The target is the lysozyme inhibitor LprI-like N-terminal domain-containing protein from Croceicoccus marinus.

Target sequence, possibly one domain of the protein: MATQAGPCADAVTQTDLNLCSMKEYEAADAELNAAWRDLRDVAKQRGMSDSLLKAQRAWIAFRDAHCETVAARYAGGSIVPLIANRCMTELTEARSAQLRELAHTN

Starting minibinder sequence: LDFLLMHLFPFNSAESRPEVRRILARAGPDSPLYQRVEAAVQRGDYSEARRLLAEAMKDPEQRERFLNRLQ

Folding the sequences together gives this model.
């Protein structure tokens, strides 16, 4: 599978990789917030806001704990921000897709 | 300071990052807060680092937003 070109394509040092991956996570997080707001509005109209909020809070707790665990294997190392940002990005992008799917099925 | 912030930022909202920077900069590297946060980061204990930073936030609403991370 070809590697997707992106803002990290030219990053070669650990510092550049850490900064670039931070920007990638920021973008994924912004998309999650947008997907969340759209779905939240739909859930409010359908009276399912409580279950959706409960699920999202549980997912956030899972994401944070999982990626902390993944990053902890490298604790103290300069690679840690890259590892954490990539983990957070992958899970956050997957969650956004789920939220968008739920919003479309209404 | 940049090292510490880069390790903390994945686990804090972008909205909280300026306050985290301000708290650590104001405390300074010789302060107990800074040293304890740095030690927690060095051992990968980001939950403890977040707890220590939350304790430094005097505004309860700001603390809640920092800990909750949901808009």
């Amino acid at each position: 599978m070809a590697t997707q070109a992106g803002p990290c394509a030219d990053a070669v040092t650990q510092t550049d990789l850490n900064l670039c991956s931070m920007k990638e996570y920021e973008a994924a997080d912004a998309e999650l917030n947008a997907a969340w707001r759209d779905l939240r509005d739909v859930a409010k109209q359908r009276g399912m806001s409580d279950s959706l909020l409960k699920a999202q809070r549980a997912w956030i707790a899972f994401r944070d704990a999982h990626c902390e665990t993944v990053a902890a294997r490298y604790a103290g190392g300069s690679i840690v921000p890259l590892i954490a940002n990539r983990c957070m990005t992958e899970l956050t992008e997957a969650r956004s897709a789920q939220l968008r799917e739920l919003a479309h099925t209404n | 300071l940049d090292f510490l912030l880069m390790h903390l930022f994945p686990f804090n909202s972008a909205e909280s990052r300026p306050e985290v920077r301000r708290i650590l900069a104001r405390a300074g590297p010789d302060s107990p807060l800074y040293q304890r946060v740095e030690a927690a980061v060095q051992r990968g204990d980001y939950s403890e680092a977040r707890r220590l930073l939350a304790e430094a936030m005097k505004d309860p609403e700001q603390r809640e937003r920092f800990l909750n991370r949901l808009q």

None of these binders has been made or tested, so every structure and binding effect described here is a computed prediction.

## Mutant 1: H7->N

The replacement H7->N, in the binder's first helix, ranks about the same as the starting design, which is the initial baseline. The calculation cannot place that design reliably on the target, so H7 has no contacts to compare. In the mutant, the smaller, polar asparagine lies against target P81, but this brings no clear advantage. The starting design remains the baseline.

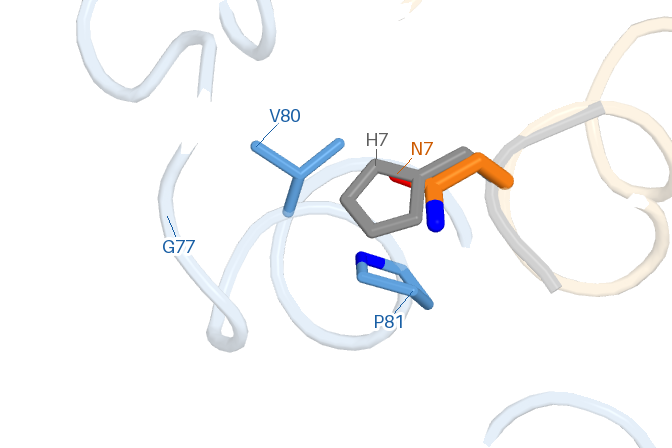
Binder H7->N with target G77, V80 and P81, showing the old side chain in gray, the new one in orange and target residues in blue. Each close-up shows one of several predicted models, with close polar atoms joined by dashes; the text goes by what most predictions agree on, which may be fewer bonds.

## Mutant 2: H7->F and Q42->E

Combining H7->F with Q42->E, in the third helix, has an essentially neutral predicted effect. One replacement offers a large nonpolar ring and the other adds a negative charge, yet the mutant's binding mode is as uncertain as the baseline's. There are no dependable contacts to interpret, and neither replacement is kept.

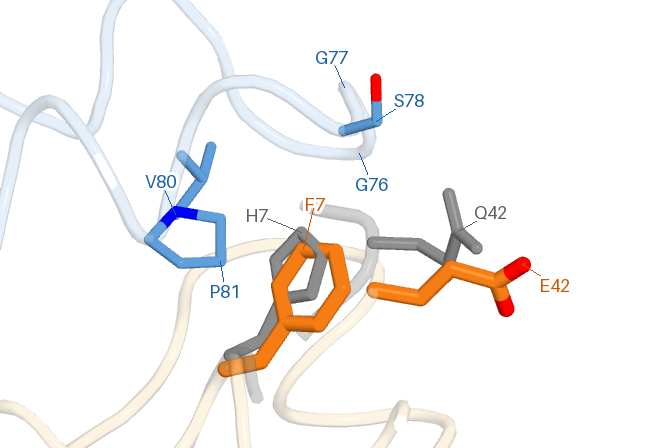
Binder H7->F and Q42->E with target G76, G77, S78, V80 and P81.

## Mutant 3: M6->Q and H7->V

With M6->Q and H7->V, neighbors in the first helix, predicted affinity increases greatly. The binder now takes up a defined position, with Q6 resting against target P81 and V7 against both V80 and P81.

These two target residues form a small nonpolar patch on a helix. Valine is compact and hydrophobic, a plausible match for such a surface, while glutamine can lay its methylene groups on the proline ring and leave its amide in water. Because the replacements arrive together, neither can be given the credit alone. Both enter the new baseline.

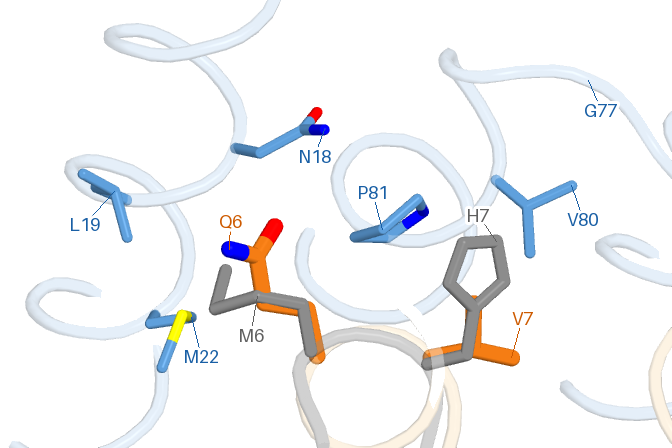
Binder M6->Q and H7->V with target N18, L19, M22, G77, V80 and P81.

## Mutant 4: Q6->E and F11->P

The first-helix pair Q6->E and F11->P is strongly disfavored by the calculation. In the baseline, binder Q6 meets target P81, and the ring of binder F11 sits against target C67, E68 and A84. The mutant no longer docks in a reliable way.

Proline removes that ring and, lacking a backbone NH, may also distort the helix. Glutamate would bring a charge next to the nonpolar target P81. Either could be responsible, and both are discarded.

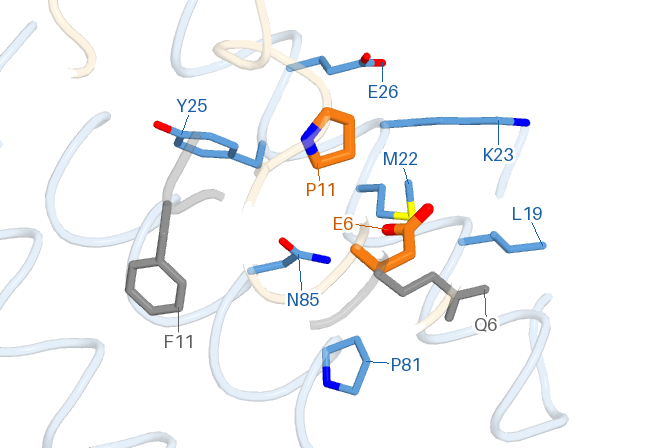
Binder Q6->E and F11->P, overlaid on the baseline pose, with target L19, M22, Y25, E26, P81 and N85.

## Mutant 5: V7->L

On its own, V7->L ranks far worse than the baseline. Leucine contacts target V80 and P81 just as valine does, but contacts disappear elsewhere: binder Y46 leaves target A71, and binder L70 leaves target L53.

A reasonable inference is that the longer, differently branched side chain shifts how the whole binder sits. Being hydrophobic is evidently not enough at this position, where even a conservative replacement is costly. V7 stays.

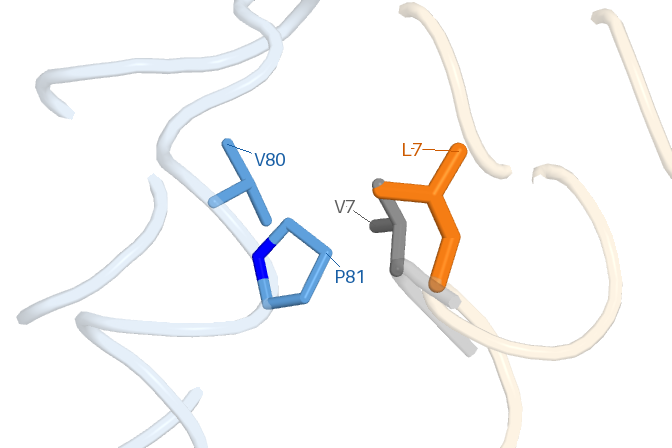
Binder V7->L with target V80 and P81.

## Mutant 6: L70->R

For L70->R, in the binder's C-terminal tail, the predicted effect is strongly negative. The leucine nestles against target W36, L53 and I60, a hydrophobic cluster, whereas arginine only grazes target N33 and I60.

The likely cost is the loss of nonpolar packing, since a charged guanidinium group is hard to bury among such residues. Binder D45 also ceases to lie close to the similarly charged target E68, but any relief from that does not make up the loss. The baseline keeps L70.

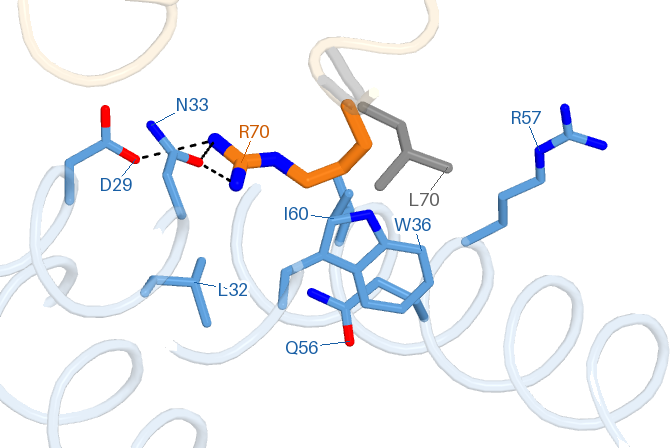
Binder L70->R with target D29, L32, N33, W36, Q56, R57 and I60.

## Mutant 7: R17->F and Q71->M

Predicted affinity decreases sharply when R17->F, in the second helix, is paired with Q71->M at the C terminus. In the baseline, binder R17 brushes target Y25 and E26, while binder Q71 lies against target N33 and hydrogen-bonds to it. The mutant has no trustworthy placement.

Methionine cannot reproduce the amide's hydrogen bonding, and phenylalanine removes a positive charge near the acidic target E26. The two effects cannot be separated here, and neither replacement is carried forward.

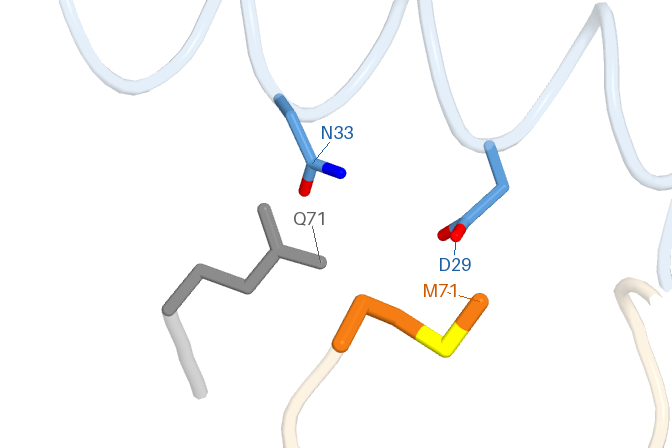
Binder Q71->M, overlaid on the baseline pose, with target D29 and N33.

## Mutant 8: Q6->H and L70->K

The mutant carrying Q6->H and L70->K ranks far worse. Where the baseline sets Q6 on target P81 and L70 on target W36, L53 and I60, the calculation now finds no convincing arrangement of the two proteins.

Lysine, like arginine before it, offers a charge to a hydrophobic cluster, which may be enough to explain the result. Histidine at position 6 could also contribute, since it is not tried alone. The baseline is unchanged.

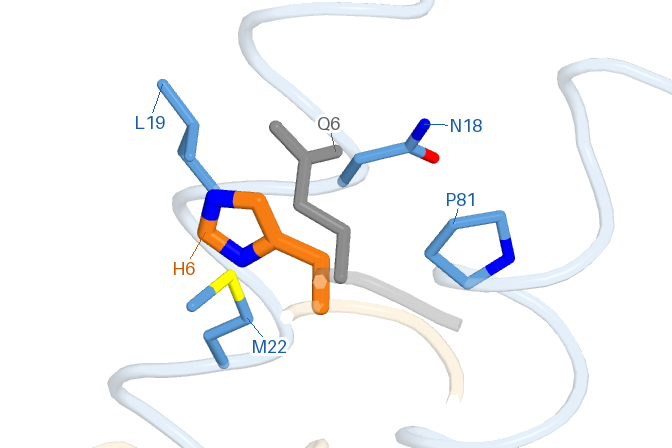
Binder Q6->H, overlaid on the baseline pose, with target N18, L19, M22 and P81.

## Mutant 9: S47->Y

S47->Y, in the fourth helix, is disfavored by the calculation. The serine hydrogen-bonds to target E68 through both backbone and side chain, while tyrosine makes only marginal contact with it.

Several changes elsewhere look helpful. Binder F11 reaches target M88, binder Y46 reaches target A72, binder R69 hydrogen-bonds to target Y25, and binder D45 is no longer close to target E68. That the mutant still loses ground suggests the small serine's hydrogen bonds are worth more than these scattered gains. S47 is retained.

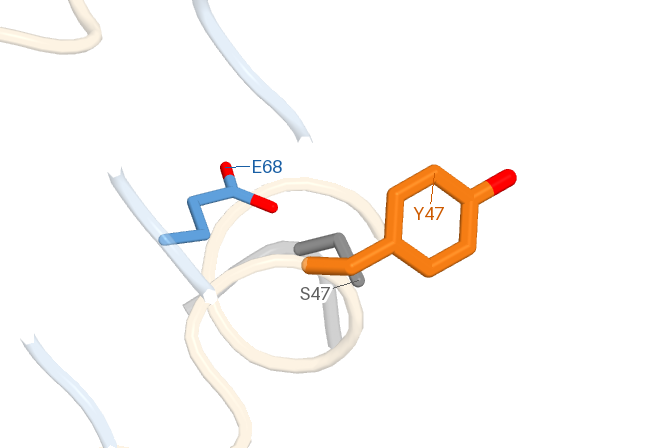
Binder S47->Y with target E68.

## Mutant 10: F9->Y

Predicted affinity is about unchanged by F9->Y in the first helix. Either ring lies across target M22, Y25 and E26. The tyrosine adds a hydrogen bond to E26, and binder F11 gains contact with target M88.

A new hydrogen bond need not be a net gain, because both partners must give up bonds to water to form it. That trade may explain the tie, with the shared aromatic ring doing most of the work. The baseline keeps F9.

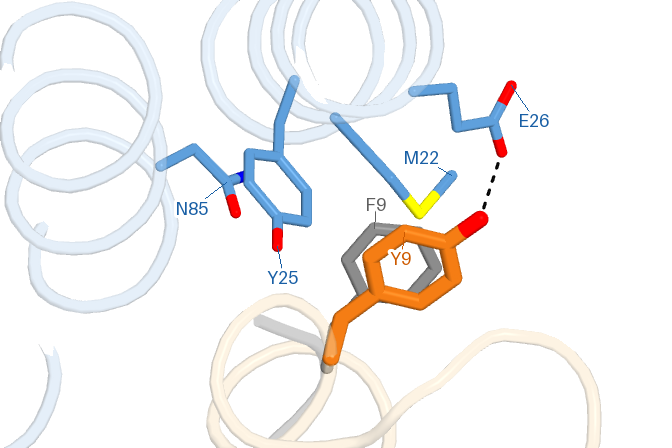
Binder F9->Y with target M22, Y25, E26 and N85.

## Mutant 11: Q42->L

The predicted effect of Q42->L, in the third helix, is strongly negative. The glutamine only skims target A75 and G76, in a loop, yet with leucine the binder loses its defined position altogether.

Such light contacts do not explain so large a change. The polar side chain may matter to the binder's own structure, but that is conjecture. Q42 stays.

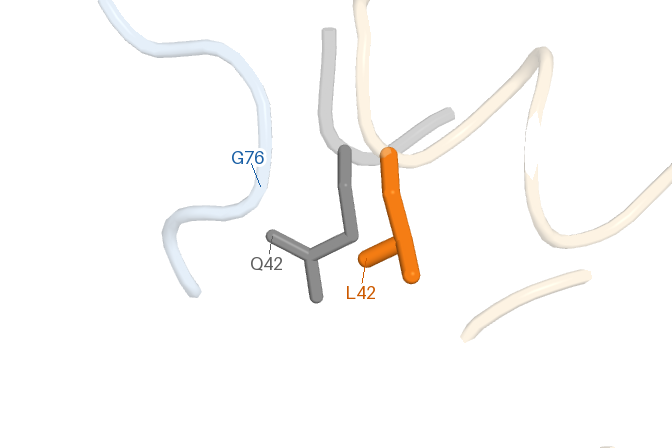
Binder Q42->L with target G76.

## Mutant 12: D45->Y

D45->Y, in the loop leading into the fourth helix, ranks better than the baseline. The aspartate holds its negative charge close to that of target E68, whereas the neutral tyrosine makes only slight contact with this glutamate.

Since the ring adds little packing, the benefit probably comes from removing electrostatic repulsion, right beside the spot where binder S47 hydrogen-bonds to the same target residue. Y45 joins the baseline.

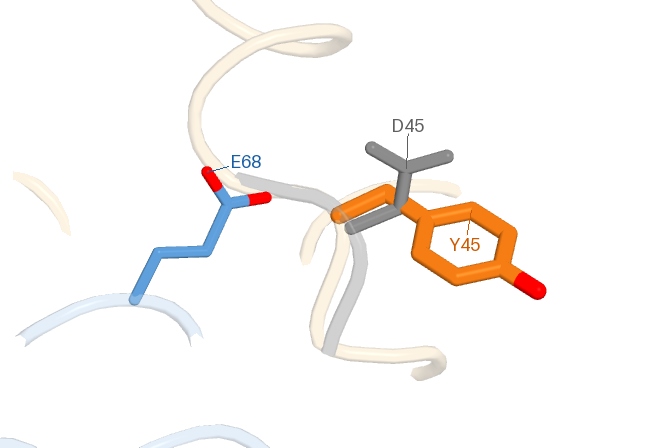
Binder D45->Y with target E68.

## Mutant 13: V7->F and N68->Q

When V7->F is combined with N68->Q, in the fifth helix, predicted affinity decreases greatly. In the baseline, binder V7 fits against target V80 and P81, and binder N68 just reaches target R57. The mutant cannot be placed with any certainty.

Leucine is already poorly tolerated at position 7, so the still bulkier phenylalanine is the likelier cause, although a role for N68->Q cannot be excluded. Both replacements are dropped.

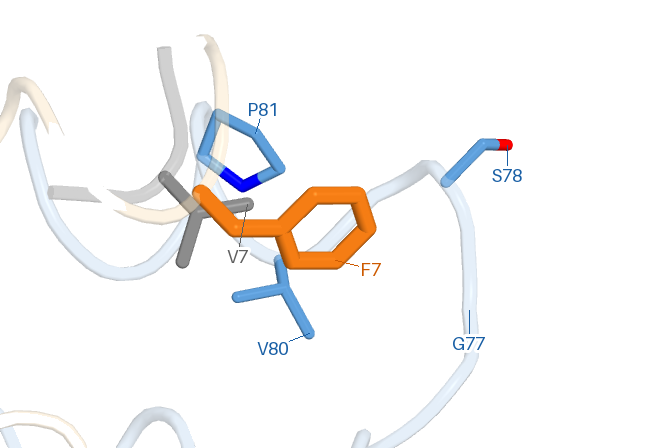
Binder V7->F with target G77, S78, V80 and P81.

## Mutant 14: N12->L

The calculation neither favors nor disfavors N12->L, in the loop after the first helix. Neither side chain makes a consistent contact with the target. Elsewhere, binder F11 meets target M88, binder R50 forms a salt bridge with target D64, and binder Q71 settles against target N33.

These indirect gains bring no clear benefit, a reminder that additional contacts in a model do not guarantee higher predicted affinity. N12 remains in the baseline.

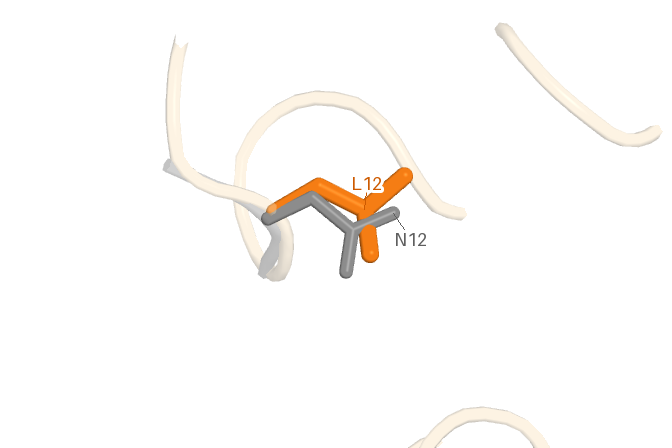
Binder N12->L, with no target residue near enough to be drawn.

## Mutant 15: L5->F

L5->F, in the first helix, has a positive predicted effect. The leucine has no persistent contact with the target, and phenylalanine only lightly touches target M22. More happens elsewhere, as binder L1 gains packing against target M22, binder F11 against target M88, and binder Y46 against target V80.

The larger ring may help indirectly, by seating the binder more snugly on nonpolar surface. The M88 contact is unlikely to be the whole reason, since it also appears in mutants that rank the same or worse. F5 is carried into the baseline.

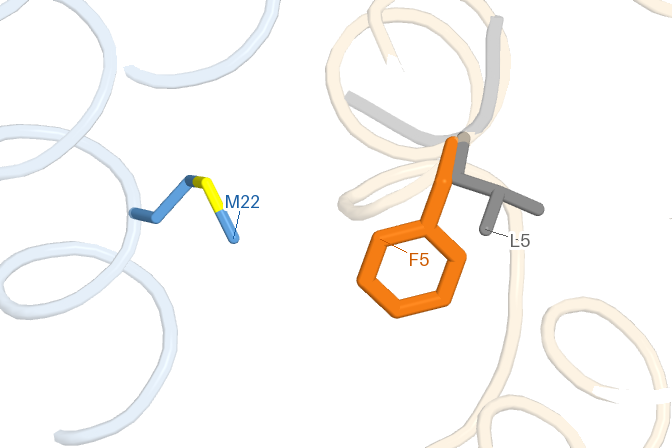
Binder L5->F with target M22.

## Mutant 16: R17->N and Y46->I

Together, R17->N in the second helix and Y46->I in the fourth are favored by the calculation. Binder R17 has glancing contacts with target Y25, E26 and D29, and asparagine keeps none consistently. Binder Y46 lies against target E68, A71 and V80. Of these, isoleucine retains only E68, along with the backbone hydrogen bond to it. Meanwhile, binder L1 gains contact with target L19.

Both replaced positions touch less of the target than before, so their contacts do not readily explain the gain. A small adjustment that improves packing at the binder's N terminus is one possibility. Neither replacement is tried alone, and both are kept.

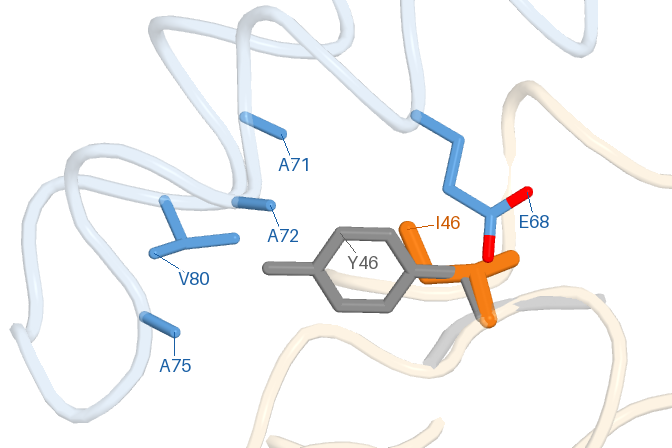
Binder Y46->I with target E68, A71, A72, A75 and V80.

## The resulting design

Mutant 16 is the best design overall. It carries L5->F, M6->Q, H7->V, R17->N, D45->Y and Y46->I, ranks far better than the start, and has a confidently predicted interface.

Final sequence: LDFLFQVLFPFNSAESNPEVRRILARAGPDSPLYQRVEAAVQRGYISEARRLLAEAMKDPEQRERFLNRLQ

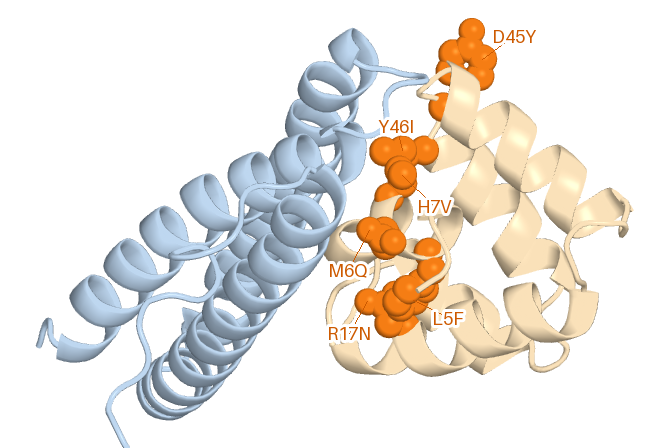
The whole final complex, with the target in pale blue, the binder in pale orange and the side chains that differ from the start as orange spheres.

## What the predictions favor against this target

Much of the modelled interface is nonpolar packing by the binder's first helix. F3, Q6 and V7 gather around target P81, with V7 also meeting target V80. The predictions favor a compact valine at position 7, alongside glutamine at 6. Binder F9 covers target M22, Y25 and E26, where tyrosine serves about equally well. Binder P10 lies against target Y25, A84, N85 and M88, and the ring of binder F11 spans target D64, C67, E68, A84 and M88. Near the N terminus, binder L1 covers target L19 and M22, and phenylalanine is preferred to leucine at position 5.

The target also presents an acidic site and a separate hydrophobic cluster. At target E68, the predictions favor backbone hydrogen bonds involving binder positions 46 and 47, a small hydrogen-bonding serine at 47, and neutral tyrosine over aspartate at 45. Position 46 does not need an aromatic ring. At target W36, L53 and I60, they favor a nonpolar side chain such as binder L70. Its neighbor R69 forms a salt bridge with target D64, though it also lies near the positive target R63.

The changes to avoid, according to the calculation, are a side chain larger than valine at binder position 7, a positive charge at 70, an acid at 45, a bulky ring at 47 and, for reasons the contacts leave unclear, leucine at 42. Proline at 11, glutamate or histidine at 6, phenylalanine at 17, glutamine at 68 and methionine at 71 also call for caution, although each is disfavored only as part of a pair.